The target is a ribbon-helix-helix domain protein, the antitoxin component of a toxin-antitoxin system: MINKNERTVETYKQAGATMRLTKSLINQLVVDISPVLLAKDQDRLLKAMNMIDEVSSHAEDNMFKDHPQLNNHYIDVFYGDVSDEPRNEVDKKIIEMAKEVSDGLFTRKGN

The starting design is an 81-residue minibinder: LKELREAVLSELGKKALEVYEKIKDDPRKAQIFNRLMAQVKGSPDDEQKQYDIFFDIAYIFGAFESMRPLLDEFRALKRAD

The site has two main parts. Binder helix 2 lies against a mostly helical surface that includes target Val30, Asp43 and Leu46, while helix 4 meets target Glu60, Asp61 and the stretch from Pro68 to Arg87. Helix 3 spans both, passing target Asp53 and Tyr79. All structures and shifts in binding described here are computed, and none is measured.

The first candidate, D52N, is probably a stronger binder than the start and becomes the running best. On helix 3, binder Asp52 hydrogen bonds to target Tyr79 but sits close to another negative charge, target Asp53. Asparagine keeps the hydrogen bond without the charge, so relief of repulsion is a reasonable explanation. Binder Asp56 also gains a salt bridge to target Lys23.

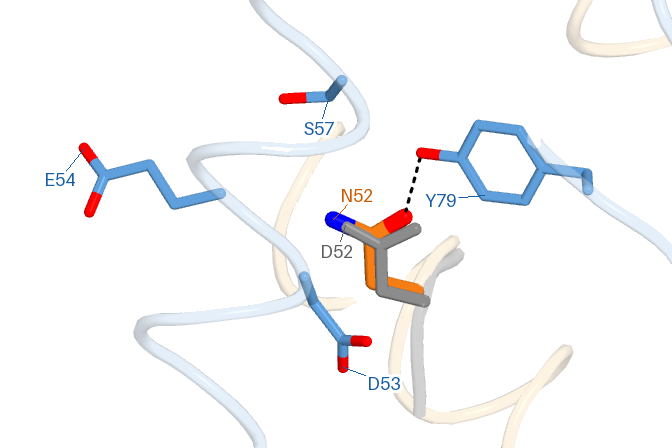
D52N, with the old side chain in gray, the new one in orange, and target Asp53, Glu54, Ser57 and Tyr79 in blue. In every panel, a dashed line is a polar contact in that particular model; the text counts only contacts that most of the models share.

Compared with the running best, A76I produces tighter predicted binding and is carried forward. Binder Ala76, on helix 4, has no consistent contact with the target, whereas isoleucine reaches target Asn72 and Ile75. The larger hydrophobic side chain presumably buries surface that a methyl group leaves uncovered.

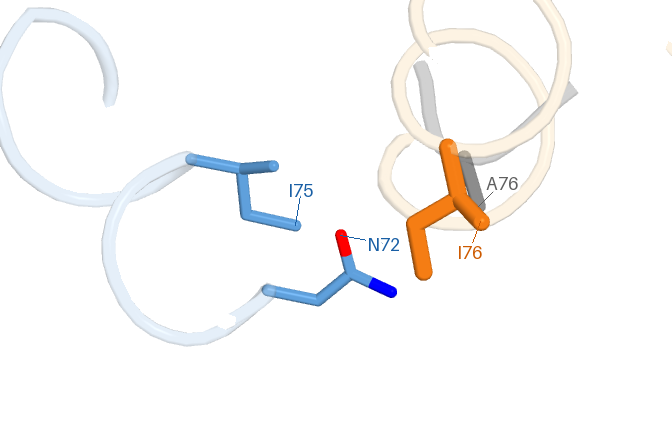
A76I beside target Asn72 and Ile75.

Against the running best, R75G likely loses on binding and is dropped. Binder Arg75, on helix 4, forms a salt bridge with target Glu60, hydrogen bonds to the backbone of target Ile75, and rests against that residue and target Tyr79. Glycine only grazes Ile75, and the salt bridges of binder Asp56 and Arg68 are disturbed too. The lost contacts probably account for the result, perhaps along with glycine's tendency to destabilize helices.

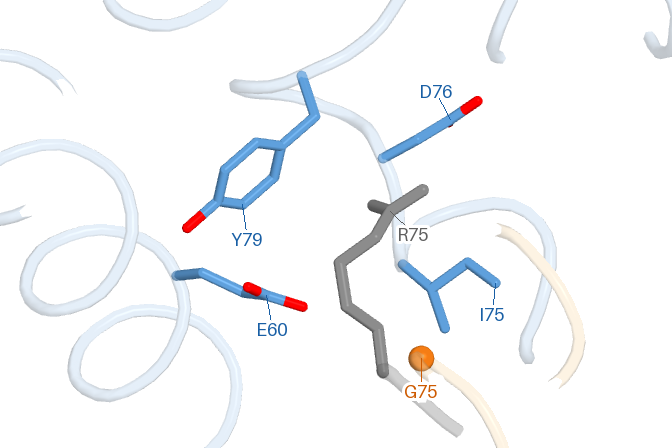
R75G with target Glu60, Ile75, Asp76 and Tyr79.

The F55E variant loses to the running best on predicted affinity, so Phe55 stays. This helix 3 residue lies against target Tyr79. Glutamate still touches the tyrosine and forms a salt bridge with target Lys23, but binder Asp56 loses its own bridge to that lysine. The new ion pair may simply replace the old one, with the added cost of drawing another charge out of water.

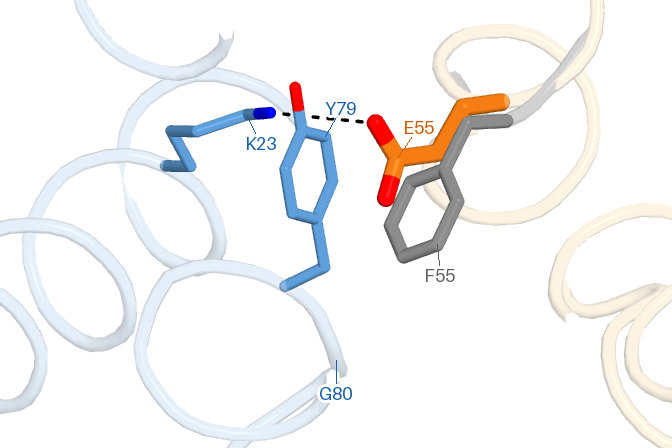
F55E near target Lys23, Tyr79 and Gly80.

Should I76Y be adopted, the target is expected to be held about equally tightly. Tyrosine on helix 4 covers the same target residues as isoleucine, Asn72 and Ile75, and its hydroxyl finds no hydrogen bond across the interface. The extra bulk seems to add little, and the binder keeps Ile76.

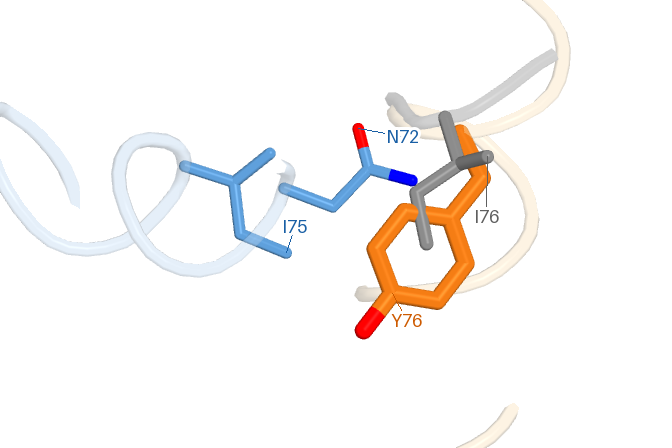
I76Y next to target Asn72 and Ile75.

As modelled, the Q48N variant engages the target about as strongly as the running best does. Binder Gln48, on helix 3, touches target Ser57, while the shorter asparagine has no lasting contact. Binder Asn52 picks up a hydrogen bond to that serine, which may compensate. Gln48 is retained.

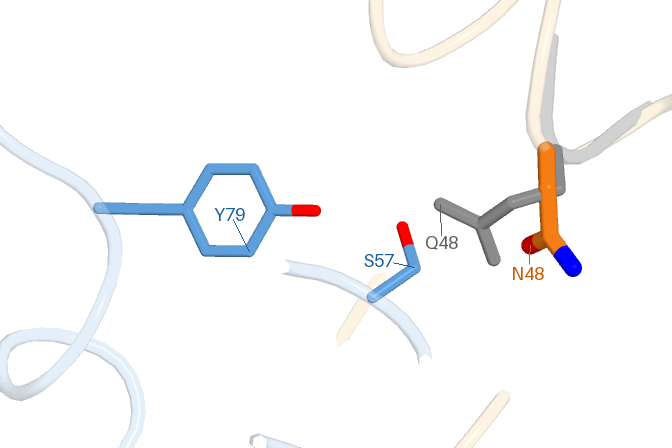
Q48N with target Ser57 and Tyr79.

Versus the running best, R35W is probably an equally good binder and is not taken up. On helix 2, binder Arg35 lies along target Ala39, Asp43 and Leu46, forming a salt bridge with the aspartate. Tryptophan offers Asp43 a hydrogen bond instead and still covers Leu46. That appears to suffice, even though binder Leu36 loses contact with target Leu46 and binder Gln39 loses its hydrogen bond to target Asn50.

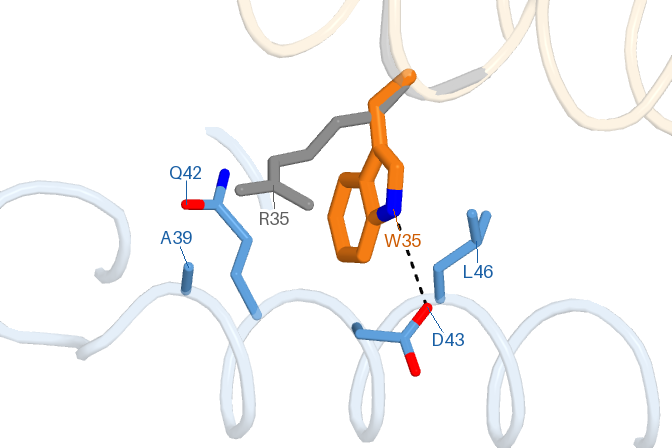
R35W alongside target Ala39, Gln42, Asp43 and Leu46.

F55V gives computed binding roughly equivalent to that of the running best, which stays as it is. Valine still reaches target Tyr79, so an aromatic ring seems unnecessary here. The neighbouring contacts shift in ways that may cancel: binder Tyr51 and Asn52 lose their interactions with Tyr79, for example, while binder Phe64 gains one and binder Ile60 meets target Met49.

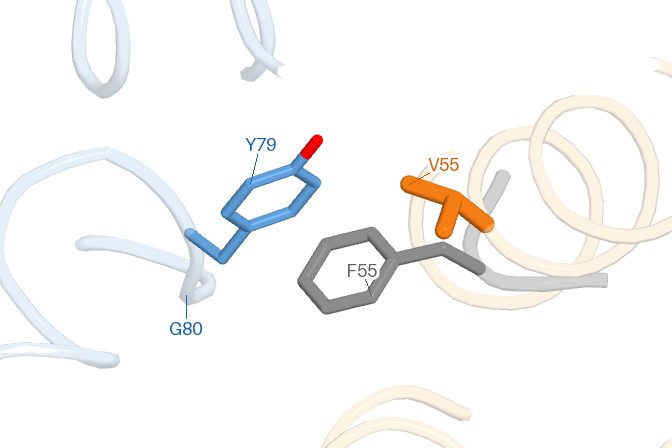
F55V beside target Tyr79 and Gly80.

R79Q likely loses to the running best on binding and is set aside. Near the end of helix 4, binder Arg79 hydrogen bonds to target Asn72 and to the backbone of target Pro68 and Leu70, while leaning on target Phe64. Glutamine preserves only the Phe64 contact. This loop apparently suits arginine's long reach and its several hydrogen bond donors.

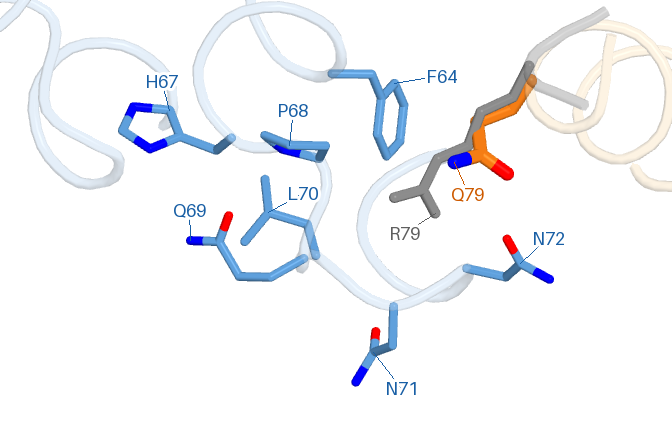
R79Q with target Phe64 and the stretch from His67 to Asn72.

Against the running best, the K49T variant loses on modelled affinity, so Lys49 remains. This helix 3 lysine only brushes target Asn50, and threonine makes no stable contact, so the direct contacts explain little. Elsewhere, binder Tyr51 and Asn52 lose interactions with target Tyr79, and binder Asp56 loses its bridge to target Lys23. An indirect effect is possible, though F55V tolerates those same Tyr79 losses.

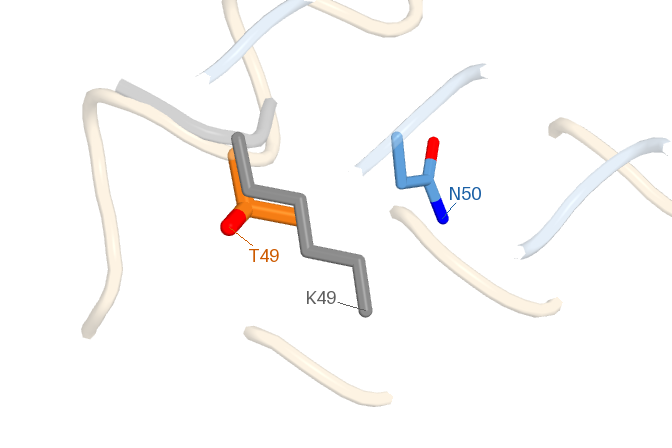
K49T near target Asn50.

With K78R in place, the target should be held about as tightly as before, according to the prediction. Lysine and arginine both form a salt bridge from helix 4 to target Asp61, suggesting that either positive group will serve. New hydrogen bonds from binder Gln48 and Asn52 to target Ser57 bring no evident benefit, and Lys78 is kept.

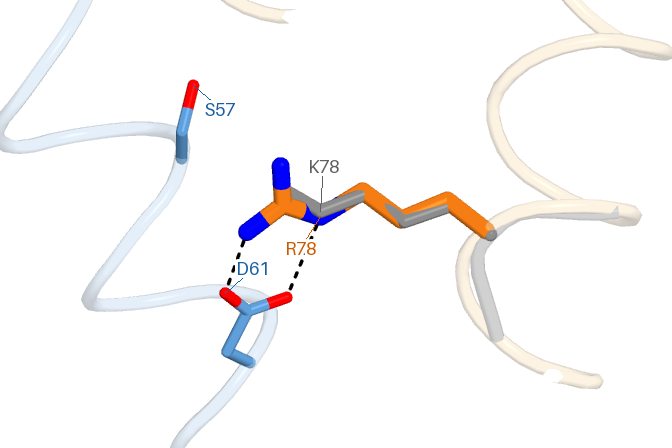
K78R with target Ser57 and Asp61.

The L36K variant is predicted to engage the target about as strongly as the running best. Binder Leu36, on helix 2, sits against target Leu46, whereas lysine only skims target Leu46 and Met49. Binder Asp56 also loses its bridge to target Lys23, so losing that bridge does not necessarily weaken a candidate. Leu36 stays.

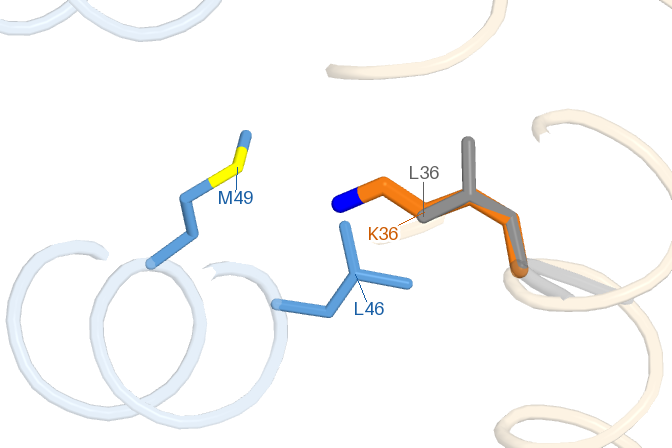
L36K beside target Leu46 and Met49.

Y51H is probably a stronger binder than the running best and takes its place, joining D52N+A76I. Both tyrosine and histidine at this helix 3 position rest against target Tyr79, and no other contact changes. The smaller ring may fit more comfortably, but the contacts do not reveal the reason.

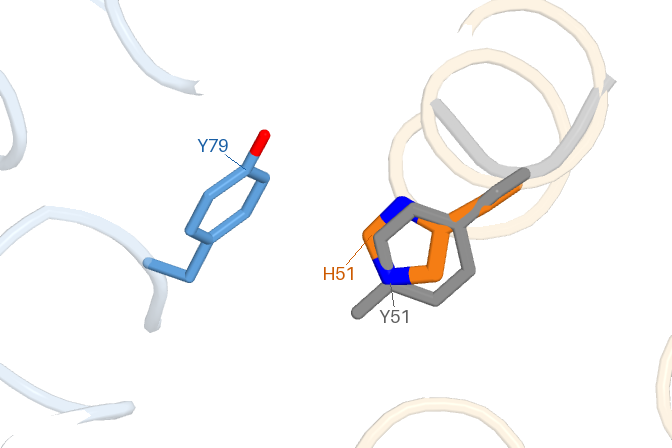
Y51H next to target Tyr79.

Compared with this new running best, F55D produces about equivalent predicted binding and is not carried forward. Binder Phe55 covers target Tyr79 and Gly80, while aspartate makes only glancing contact with target Lys23 and Tyr79. Hydrogen bonds gained from binder Gln48 and Asn52 to target Ser57 may offset the loss. Negative charge alone is therefore an unlikely explanation for the F55E result, although the two backgrounds differ.

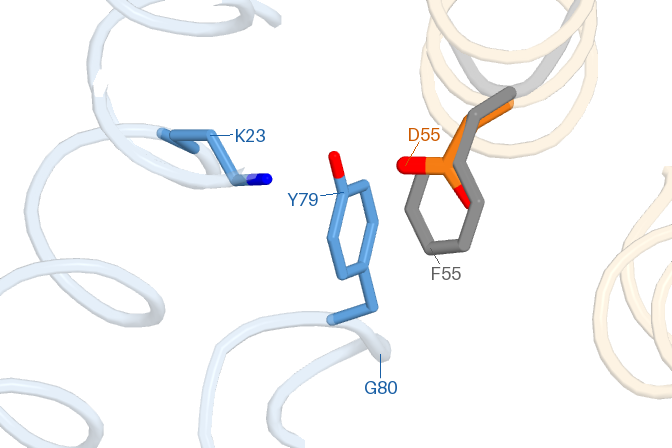
F55D with target Lys23, Tyr79 and Gly80.

Against the running best, R35H likely ties on binding, leaving Arg35 in place. Histidine gives up the salt bridge to target Asp43 but stays in contact with that residue and target Leu46. Taken with R35W, this suggests that the helix 2 side chain can cover this patch without needing an ion pair.

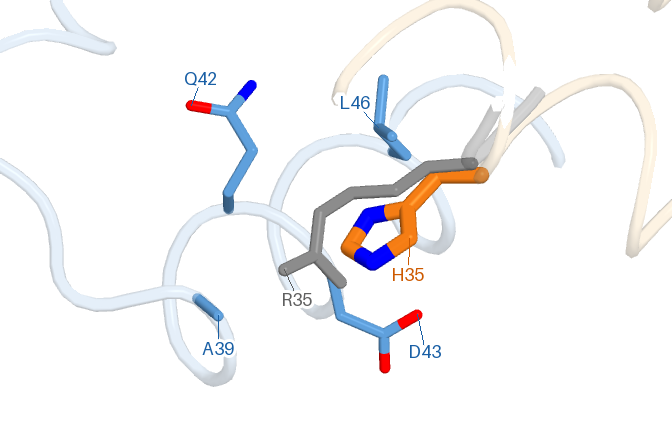
R35H near target Ala39, Gln42, Asp43 and Leu46.

The D56N variant roughly ties with the running best on computed affinity. In this background, binder Asp56 on helix 3 hydrogen bonds to target Asn27, touches target Met49 and lies near the like charge of target Asp53. Asparagine keeps the Met49 contact and hydrogen bonds to target Lys23 and Asp53 instead. The exchange of polar partners seems to balance out, and Asp56 is retained.

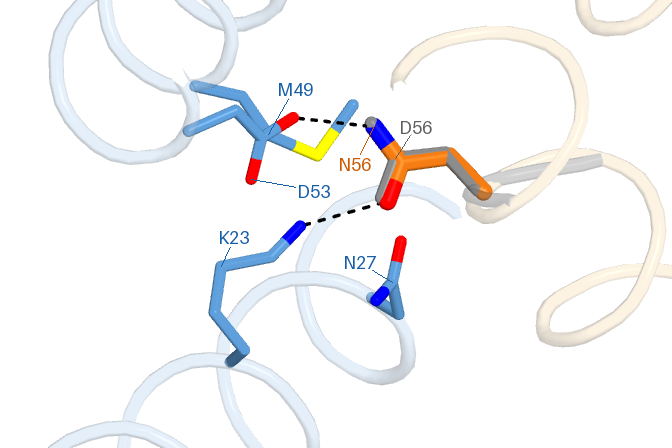
D56N among target Lys23, Asn27, Met49 and Asp53.

With Y59G, the target is expected to be held more tightly, and this candidate becomes the running best. Binder Tyr59, on helix 3, contacts target Ser24, Asn27 and Asp81, hydrogen bonding to the aspartate and the serine backbone. Glycine scarcely reaches Asn27, but binder Ile60 now settles against target Met49. Removing the ring may let the helix seat better, though this is speculative, since the lost contacts would suggest the opposite outcome.

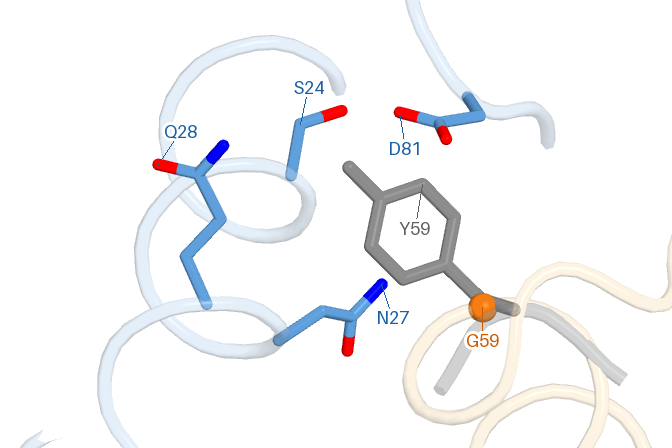
Y59G with target Ser24, Asn27, Gln28 and Asp81.

The F64A variant engages the target about as strongly as the running best in the prediction. Binder Phe64, on helix 4, lies against target Asp81, while alanine just grazes target Asp84. A phenyl ring beside a carboxylate may contribute little, and binder Arg68 gains a hydrogen bond to the backbone of target Tyr79. The change is not kept.

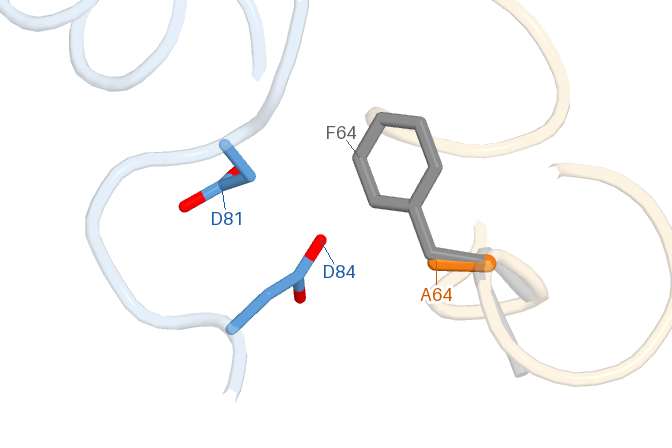
F64A beside target Asp81 and Asp84.

Versus the running best, I76L is probably an equally good binder, so Ile76 stays. Leucine contacts target Asn72 and Ile75 just as isoleucine and tyrosine do. This helix 4 position appears to reward more bulk than alanine offers, with little preference for shape.

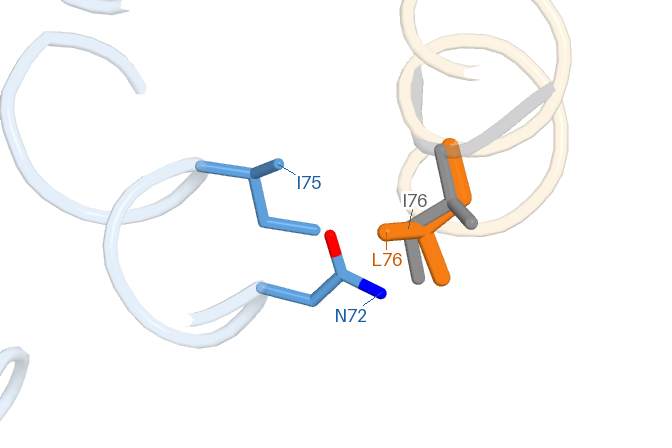
I76L with target Asn72 and Ile75.

The best design overall carries Y51H+D52N+Y59G+A76I, has a confidently modelled interface, and is predicted to bind far better than the start: LKELREAVLSELGKKALEVYEKIKDDPRKAQIFNRLMAQVKGSPDDEQKQHNIFFDIAGIFGAFESMRPLLDEFRILKRAD

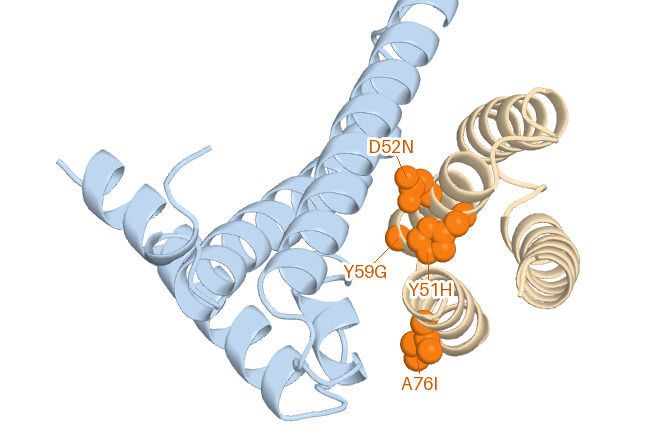
The whole final complex, with the target in pale blue, the binder in pale orange, and the side chains that differ from the start as orange spheres.

For this target, the predictions favor a binder anchored through helix 4. Keep arginine at binder position 75, where it reaches target Glu60 and the Ile75 backbone, and at position 79, where it bonds to target Pro68, Leu70 and Asn72. Give position 76 a sizeable hydrophobic or aromatic side chain to cover target Asn72 and Ile75.

On helix 3, they favor a neutral hydrogen bonding residue, asparagine, at position 52 beside target Asp53 and Tyr79, along with histidine over tyrosine at 51 and glycine over tyrosine at 59. Lysine does better than threonine at 49, for unclear reasons. Binder positions 35, 36, 48, 56, 64 and 78 tolerate the alternatives tried, and 55 accepts valine or aspartate. The choices to avoid, on these predictions, are shortening either anchoring arginine, leaving alanine at 76, and placing aspartate at 52 or glutamate at 55.